# Substitutions in a minibinder designed against a mannose-6-phosphate isomerase domain protein

The target is a protein from Actinomycetota that contains a type II mannose-6-phosphate isomerase C-terminal domain. The binding site is a face of β-strands with neighbouring loops, and a 91-residue minibinder lies across it with two helices. All structures and outcomes here come from computational prediction, and none has been measured.

Target sequence: MQIQKPWGSVKEYALNQTATVRIVYLEPNKETSLHSHNLRDDMWIILDKDVRVQIGDEVKKTKPGDEFVIPSETLHRILSGKTPARVLEIAFGYASEEDIHRLADDYGRTD

Starting binder sequence: GLKLDLSGYSLDPSDYSTEAEQDVVTILKALAFVIDRLSKLTPKQRLIRAQQIFRALSGLRIFVVKNVDNKSILQITDIEIKFLDKVIKSQ

A model of the two together, with the target as the first chain:
């Protein structure tokens, strides 16, 4: 199941079962909103080169295979470089659009 | 120790014909890499991570059964699940 976003798309392989499993697809030179959620923890596994992640206040360069844990209430976003990029996202707890608390959004979306 | 054994199976998504197969194999490859690194974690972190990946694979398995008619992909999924079950039980 594929969901279109201003920065790319998300494919869902499991939703709110034993976990949520998604591939996040970013177009080149895009970023997801800087946001947090209260009802879930996330794990990211970087699948492609030229990806940066923001977790809290720190922006980090990544390599394919890098793992990140994002506890609930932690601000986070993914930033692509000059090539399209994929991130495997695994969520534990309840994944819902109503639990997304955006601090910054390049695309004019607000809570 | 315990070591994930996927010999006899391809984890190269390009060896599979459908988009759904390729996407799932991409996920299974990434998780196999995480599983191979579990031994580098402390025992407490290893248990937590093994339980997390077990839950992710259990969810993914439902998608594989319903949407991916490929015996090899289901077998890879189940090998990873059974390995993690052994890791969890060994803690």
């Amino acid at each position: 199941m594929q969901i279109q976003k201003p920065w790319g798309s998300v494919k869902e392989y499991a939703l709110n079962q034993t976990a949520t499993v998604r591939i996040v697809y970013l177009e080149p030179n895009k970023e997801t909103s800087l946001h947090s959620h209260n009802l879930r923890d996330d794990m990211w596994i970087i699948l492609d080169k030229d990806v940066r992640v923001q977790i809290g206040d720190e922006v980090k360069k990544t390599k394919p295979g890098d793992e990140f844990v994002i506890p609930s209430e932690t601000l986070h976003r993914i930033l692509s470089g000059k090539t399209p990029a994929r991130v495997l996202e695994i969520a534990f707890g309840y994944a819902s659009e109503e639990d997304i608390h955006r601090l910054a959004d390049d695309y004019g979306r607000t809570d | 120790g315990l070591k994930l054994d996927l010999s006899g199976y391809s984890l190269d998504p390009s060896d599979y014909s459908t988009e759904a197969e390729q996407d799932v194999v991409t996920i299974l490859k990434a998780l196999a890499f995480v599983i191979d690194r579990l031994s580098k974690l402390t025992p407490k972190q290893r248990l937590i991570r093994a339980q997390q990946i077990f839950r992710a694979l259990s969810g993914l398995r439902i998608f594989v059964v319903k949407n991916v008619d490929n015996k090899s992909i289901l077998q890879i999924t189940d090998i990873e699940i059974k390995f993690l079950d052994k890791v969890i039980k060994s803690q």

On the target, Tyr13, Val21, Ile23, Met43, Ile45, Leu88, Ile90 and Phe92 form a largely nonpolar surface, accompanied by the charged Lys11 and Glu67 and a loop from Gln17 to Ala19. Each mutant is made from the reference, the best design so far, and compared with it. The starting binder is the first reference.

## 1. Position 63

The first mutant has leucine in place of Phe63, a residue of the binder's second helix that rests against target Tyr13. It ranks lower and is not kept. Leucine still reaches Tyr13, and binder Ile62 now meets target Gln17. A broad aromatic ring probably suits the tyrosine better than a smaller aliphatic side chain does.

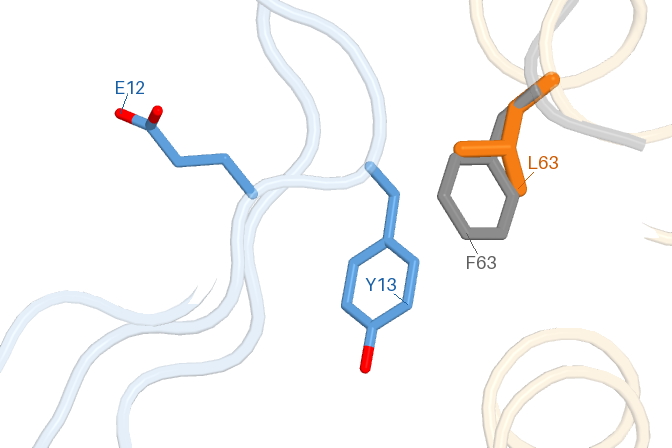
Leucine in place of Phe63 near target Glu12 and Tyr13, with the old side chain gray, the new one orange and target residues blue. Each close-up shows one of several predicted models, with close polar atoms joined by dashes; only those that persist from model to model count as bonds in the text.

## 2. Positions 49 and 55

This mutant carries tryptophan in place of Arg49 and glutamine in place of Arg55, both in the second helix. Arg49 touches target Met43 and forms a salt bridge with Glu67, while Arg55 contacts target Thr18 and Phe92 and hydrogen-bonds to Thr18.

Predicted affinity falls, so the reference stands. Gln55 preserves the arginine's contacts. Trp49 lies against target Met43, Glu67 and Val69 but cannot form the salt bridge, and binder Gln52 takes over from Ile53 in touching Met43. The lost charge pair is a plausible cause, though neither substitution is tested alone.

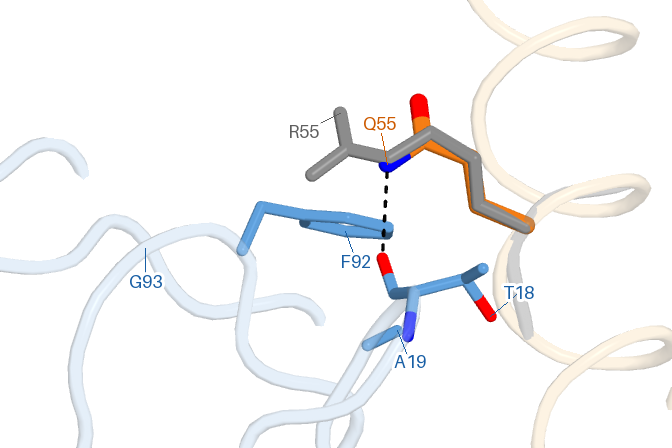
Glutamine in place of Arg55, with target Thr18, Ala19, Phe92 and Gly93.

## 3. Positions 55 and 58

Here the binder has lysine in place of Arg55 and glutamate in place of Ser58. Both original residues contact target Thr18, and Arg55 also reaches Phe92.

The mutant is expected to be a stronger binder and becomes the reference. Lys55 keeps both contacts and the hydrogen bond from its own backbone to Thr18, but loses the one to the Thr18 backbone. Glu58 touches Thr18 as serine did. These contacts do not explain the gain. Opposite charges one turn apart may steady the helix, but neither substitution can be credited separately.

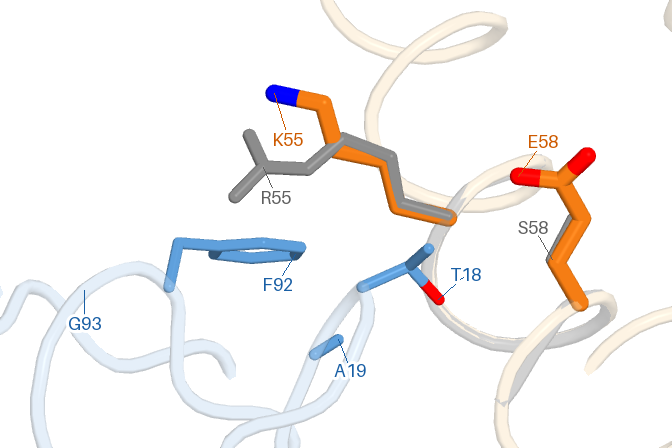
Lysine in place of Arg55 and glutamate in place of Ser58, beside target Thr18, Ala19 and Phe92.

## 4. Positions 23 and 27

The first helix receives proline in place of Asp23 and glycine in place of Ile27. In the reference, Asp23 forms a salt bridge with target Lys11 and hydrogen bonds with Tyr13 and Tyr25. Ile27 sits among target Tyr13, Val21, Ile23 and Leu88.

This mutant ranks far lower and is dropped, with no reliable binding arrangement predicted. Glycine removes a well-surrounded nonpolar side chain, proline removes polar bonds, and both can destabilize a helix, so either could contribute.

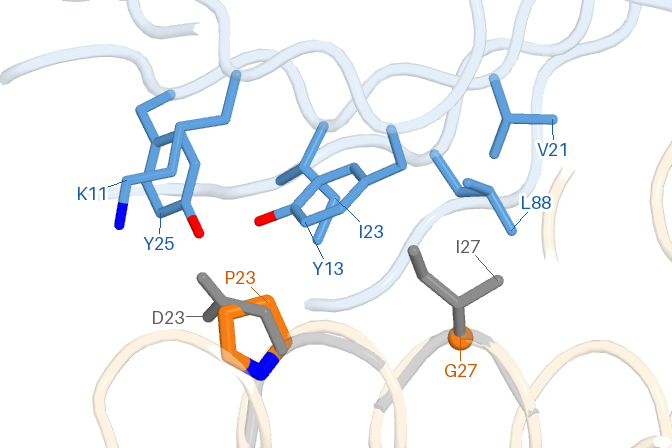
Proline in place of Asp23 and glycine in place of Ile27, overlaid on the reference pose with target Lys11, Tyr13, Val21, Ile23, Tyr25 and Leu88.

## 5. Position 52

With methionine in place of Gln52, a second-helix residue that touches target Phe92, predicted affinity is essentially unchanged, and the reference stays. Methionine extends the contact to target Met43 and Val69, and binder Ile62 meets target Gln17. Extra nonpolar contact around position 52 appears to be worth little.

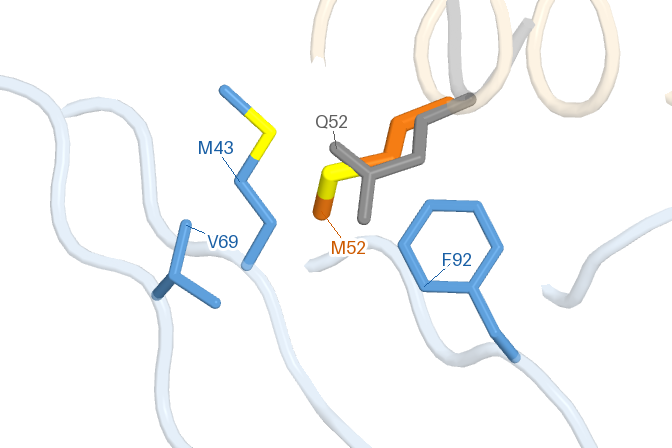
Methionine in place of Gln52, with target Met43, Val69 and Phe92.

## 6. Position 52

The same neighbour of target Phe92 changes again, now with isoleucine in place of Gln52. The mutant ranks lower and is set aside.

Isoleucine touches target Met43, Ile90 and Phe92, and binder Phe33 meets target Gly65. However, binder Lys55 loses Phe92, and binder Asp23 loses its hydrogen bond to target Tyr25. Since methionine is tolerated, the difficulty may be isoleucine's branching close to the backbone, which could crowd its neighbours.

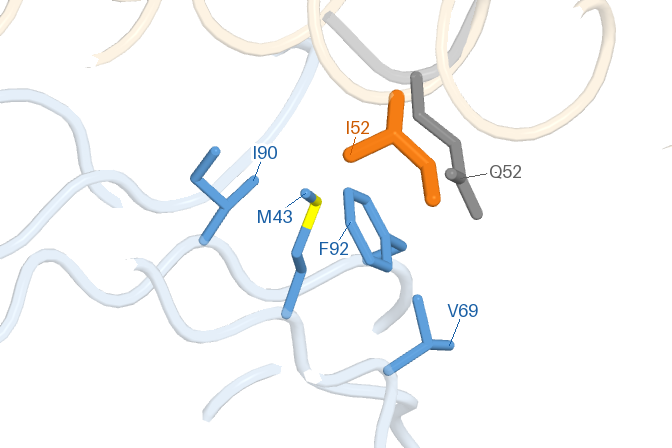
Isoleucine in place of Gln52, with target Met43, Val69, Ile90 and Phe92.

## 7. Position 55

This mutant has valine in place of Lys55, which spans target Thr18 and Phe92. It is expected to be a weaker binder and is not retained. Valine keeps the backbone hydrogen bond to Thr18 and touches target Ala19, but no longer reaches Phe92. Its short, branched side chain probably covers this gap poorly and is also less suited to a helix.

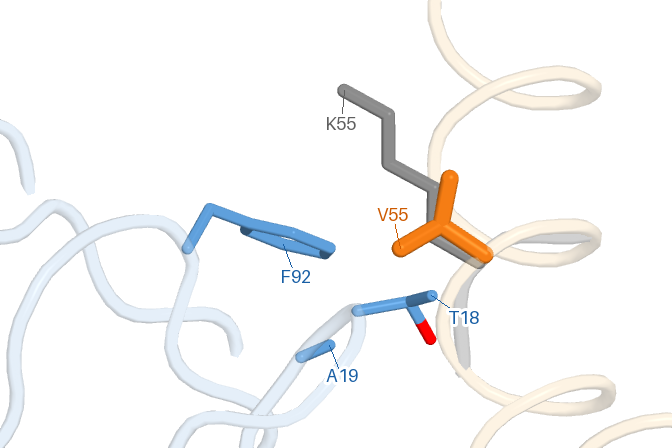
Valine in place of Lys55, with target Thr18, Ala19 and Phe92.

## 8. Position 52

Asparagine in place of Gln52 shortens the side chain that meets target Phe92. The ranking holds about level, and the reference is unchanged. Asparagine still touches Phe92, suggesting that glutamine's full length is unnecessary. Binder Asp23 loses its hydrogen bond to target Tyr25 at no evident cost.

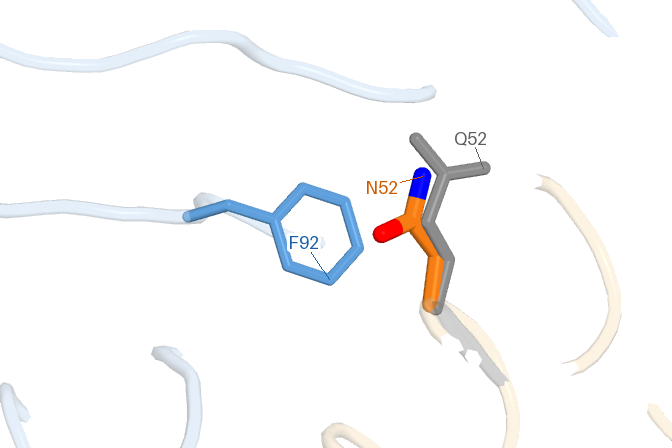
Asparagine in place of Gln52, next to target Phe92.

## 9. Position 23

Proline in place of Asp23 now appears alone, at the residue that bonds to target Lys11, Tyr13 and Tyr25. Predicted affinity stays about the same, so the reference keeps its aspartate.

Proline remains against Tyr13, but the aspartate's polar bonds disappear, as does the salt bridge from binder Glu19 to Lys11. Binder Val24 and Ile62 gain contacts with target Tyr13 and Gln17, respectively. The polar bonds seem dispensable, perhaps because water competes for them or the new contacts compensate. By inference, the large drop in mutant 4 comes from glycine at position 27, alone or together with the proline.

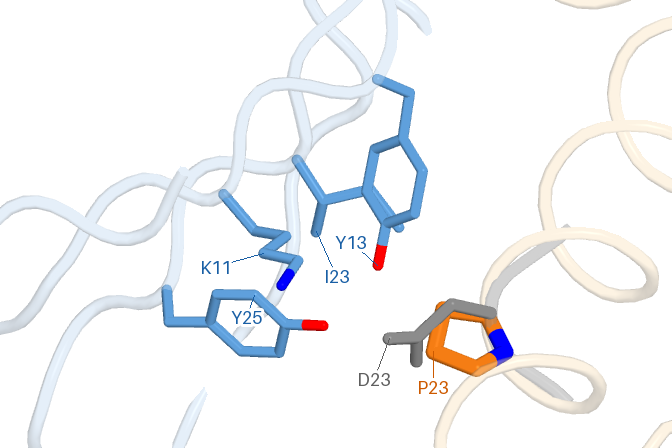
Proline in place of Asp23, with target Lys11, Tyr13, Ile23 and Tyr25.

## 10. Positions 60 and 62

The second helix takes proline in place of Leu60, which contacts target Tyr13, and alanine in place of Ile62, which only grazes target Gln17. Predicted affinity falls sharply, and the mutant is discarded. No dependable complex is modelled. Proline is the likelier cause, because it can break the helix while also removing the leucine, but the pair is not separated.

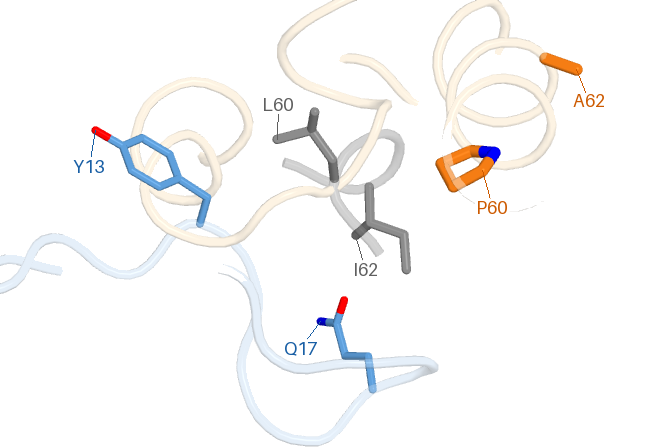
Proline in place of Leu60 and alanine in place of Ile62, overlaid on the reference pose near target Tyr13 and Gln17.

## 11. Positions 34 and 55

This mutant combines glutamine in place of Val34 with glutamate in place of Lys55. Val34, in the first helix, lies against target Ile45 and Glu67, and Lys55 contacts target Thr18 and Phe92. The combination ranks lower and is not carried forward.

Gln34 keeps valine's contacts and hydrogen-bonds to the backbone of target Gly65, which binder Phe33 also now touches. Binder Arg37, however, loses its bonds to Gly65 and target Glu67, and binder Leu31 leaves target Leu88. Glu55 still touches Thr18 but loses the hydrogen bond and the Phe92 contact. Glutamine may displace Arg37, and Glu55 may repel binder Glu58, so either substitution could be responsible.

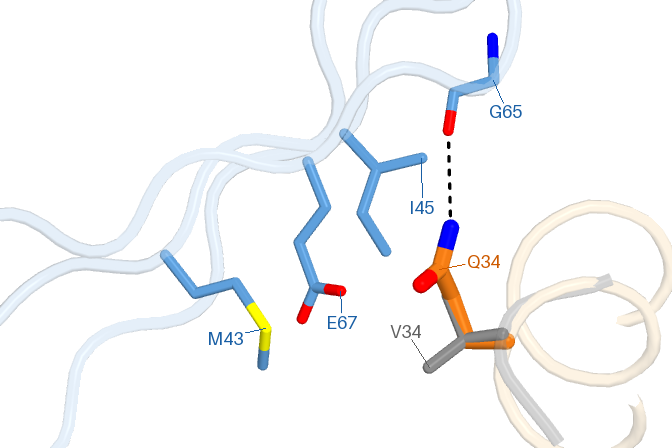
Glutamine in place of Val34, with target Met43, Ile45, Gly65 and Glu67.

## 12. Positions 27 and 31

The first helix now has proline in place of Ile27 and glutamine in place of Leu31. Both original residues touch target Leu88, and Ile27 also meets target Tyr13, Val21 and Ile23.

A much weaker binder is expected, and the reference stands. The prediction yields no trustworthy placement on the target. A kinked helix, a polar amide facing a nonpolar surface, or both could account for this.

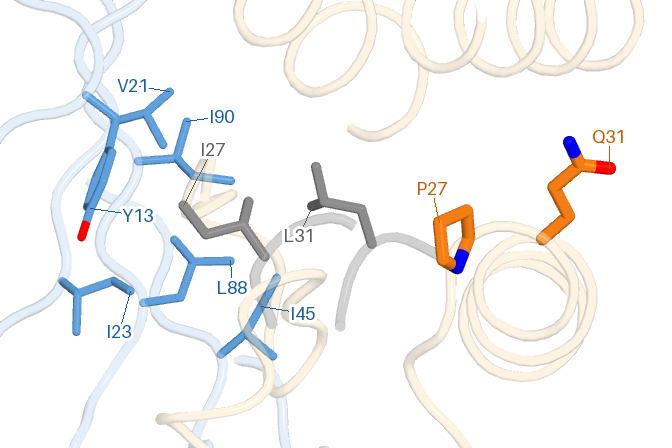
Proline in place of Ile27 and glutamine in place of Leu31, overlaid on the reference pose with target Tyr13, Val21, Ile23, Ile45 and Leu88.

## 13. Positions 59 and 63

Here the second helix carries phenylalanine in place of Gly59 and glutamate in place of Phe63. The Gly59 backbone hydrogen-bonds to target Thr18, and Phe63 rests against target Tyr13.

The mutant ranks far lower and is dropped. Phe59 meets target Ala14 and Gln17 without the Thr18 bond, and Glu63 makes no lasting contact. The binder shifts, bringing its Thr26 to target Leu47 and its Ala30 to target Ile45 and Leu88, while its Ile27 leaves Leu88 and its bonds from Glu19 to target Lys11 and from Asp23 to target Tyr25 break. Excess bulk at 59 and the missing ring at 63 may both contribute.

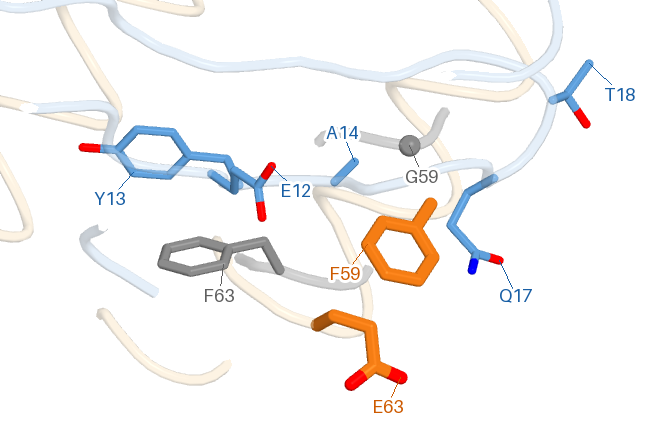
Phenylalanine in place of Gly59 and glutamate in place of Phe63, with target Tyr13, Ala14, Gln17 and Thr18.

## 14. Positions 31 and 63

This mutant has tryptophan in place of Leu31, which touches target Leu88, and isoleucine in place of Phe63, which touches target Tyr13. Predicted affinity drops steeply, with no well-defined bound arrangement, and neither substitution is kept. Tryptophan may be too large for the space over Leu88, and isoleucine lacks the aromatic ring. Their shares of the loss are unresolved.

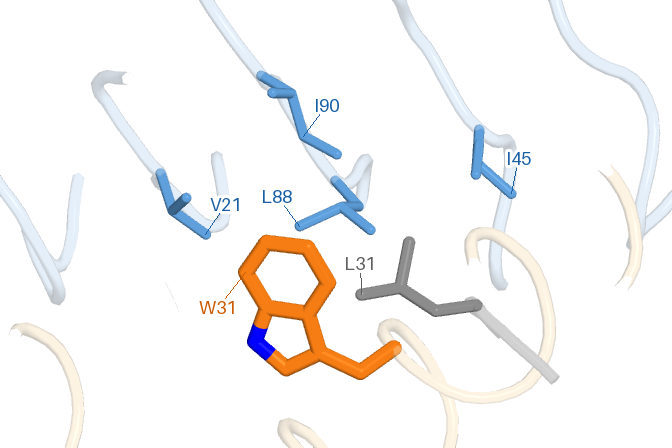
Tryptophan in place of Leu31, with target Val21, Ile45, Leu88 and Ile90.

## 15. Positions 52 and 63

Leucine in place of Gln52 accompanies isoleucine in place of Phe63. The original residues contact target Phe92 and Tyr13, respectively. This mutant is expected to be a far weaker binder and is set aside.

Both contacts persist, binder Ile62 meets target Gln17, and binder Asp23 loses its bond to target Tyr25. These small changes do not explain so large a fall. Every mutant lacking Phe63 ranks lower, which casts suspicion on the isoleucine, although Leu52 may contribute.

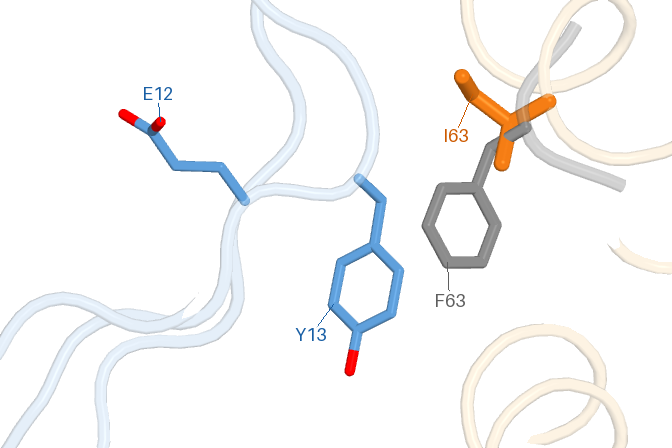
Isoleucine in place of Phe63, with target Glu12 and Tyr13.

## 16. Position 62

With glutamine in place of Ile62, which makes only glancing contact with target Gln17, the ranking hardly moves and the reference is retained. Glutamine brushes Gln17 just as lightly. This position is probably too peripheral for its polarity to matter.

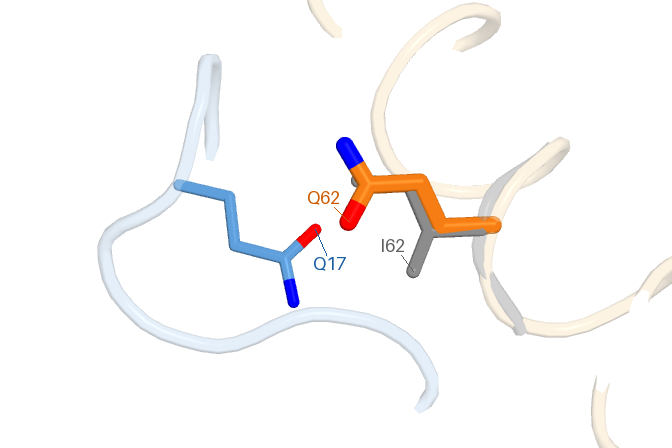
Glutamine in place of Ile62, near target Gln17.

## 17. Position 59

This mutant has alanine in place of Gly59, whose backbone hydrogen-bonds to target Thr18. Predicted affinity rises, and the mutant becomes the reference.

The hydrogen bond survives, no new contact appears, and binder Ile27 loses touch with target Val21, so the contacts do not account for the gain. Alanine favors a helix much more than glycine does, and it may steady this segment while remaining small enough to fit beside the target loop.

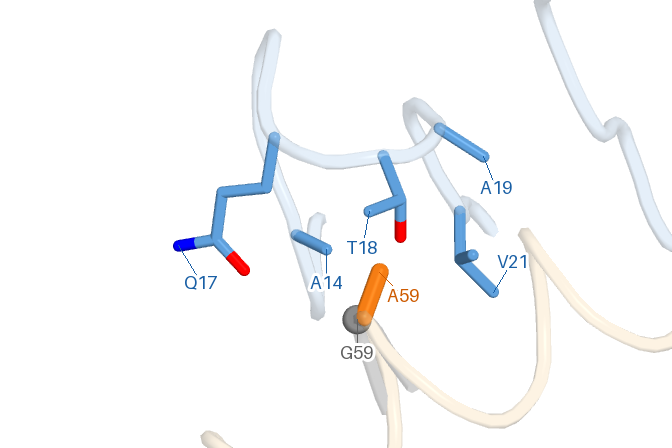
Alanine in place of Gly59, with target Ala14, Gln17, Thr18, Ala19 and Val21.

## 18. Position 52

Arginine in place of Gln52 puts a positive charge at the residue touching target Phe92. The mutant ranks about level with the reference and is not adopted. Arginine keeps the Phe92 contact and adds a salt bridge to target Asp41. The cost of ordering a flexible side chain and stripping water from the charges may offset that bond.

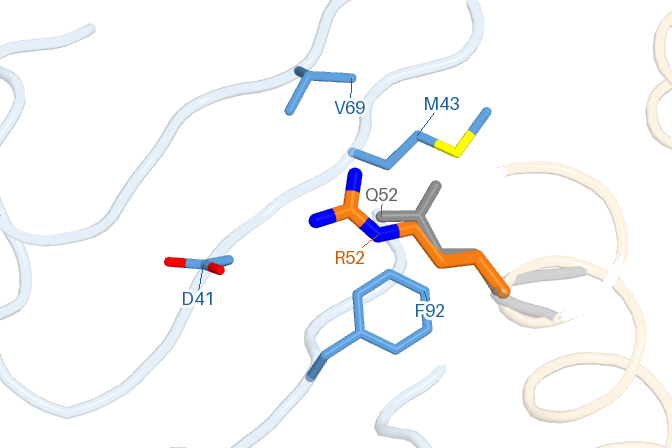
Arginine in place of Gln52, with target Asp41, Met43, Val69 and Phe92.

## The final design and what the predictions favor

Mutant 17 is the best design overall, with lysine in place of Arg55, glutamate in place of Ser58 and alanine in place of Gly59. It ranks far higher than the starting binder, and its interface is predicted with confidence.

Final binder sequence: GLKLDLSGYSLDPSDYSTEAEQDVVTILKALAFVIDRLSKLTPKQRLIRAQQIFKALEALRIFVVKNVDNKSILQITDIEIKFLDKVIKSQ

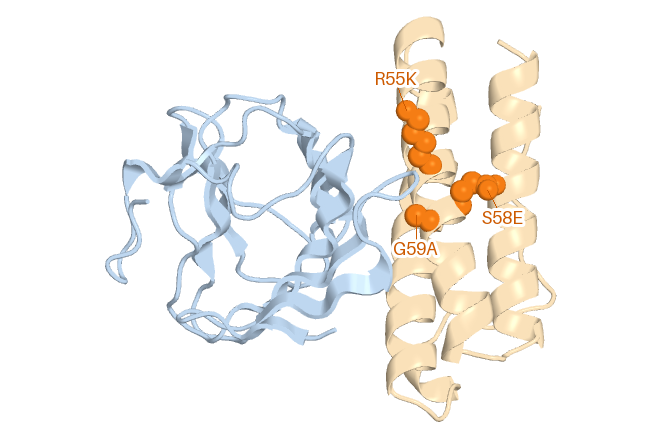
The final complex, with the target pale blue, the binder pale orange and the side chains that differ from the start as orange spheres.

The predictions favor medium-sized nonpolar side chains over the target's strands. Binder Ile27 covers target Tyr13, Ile23 and Leu88, with binder Leu31, Val34, Ile53 and Ala56 meeting target Leu88, Ile45, Met43 and Ile90, respectively. Support for positions 27, 31 and 34 comes from paired substitutions, and positions 53 and 56 are untested. Phenylalanine is preferred at binder position 63, against target Tyr13.

Beside target Thr18, the favored binder has a small, helix-forming alanine at 59 and a long lysine at 55 that reaches target Phe92, accompanied by glutamate at 58. Binder Arg37 and Arg49 pair with target Glu67, and mutants that lose either salt bridge rank lower, though each has two substitutions. Binder positions 23, 52 and 62 are more permissive, and added contacts from 52 bring no predicted benefit.

The predictions argue against isoleucine at binder position 52, valine at 55 and loss of the ring at 63. With less certainty about the individual substitutions, they also disfavor glycine at 27, proline at 27 or 60, and large aromatic side chains at 31 or 59.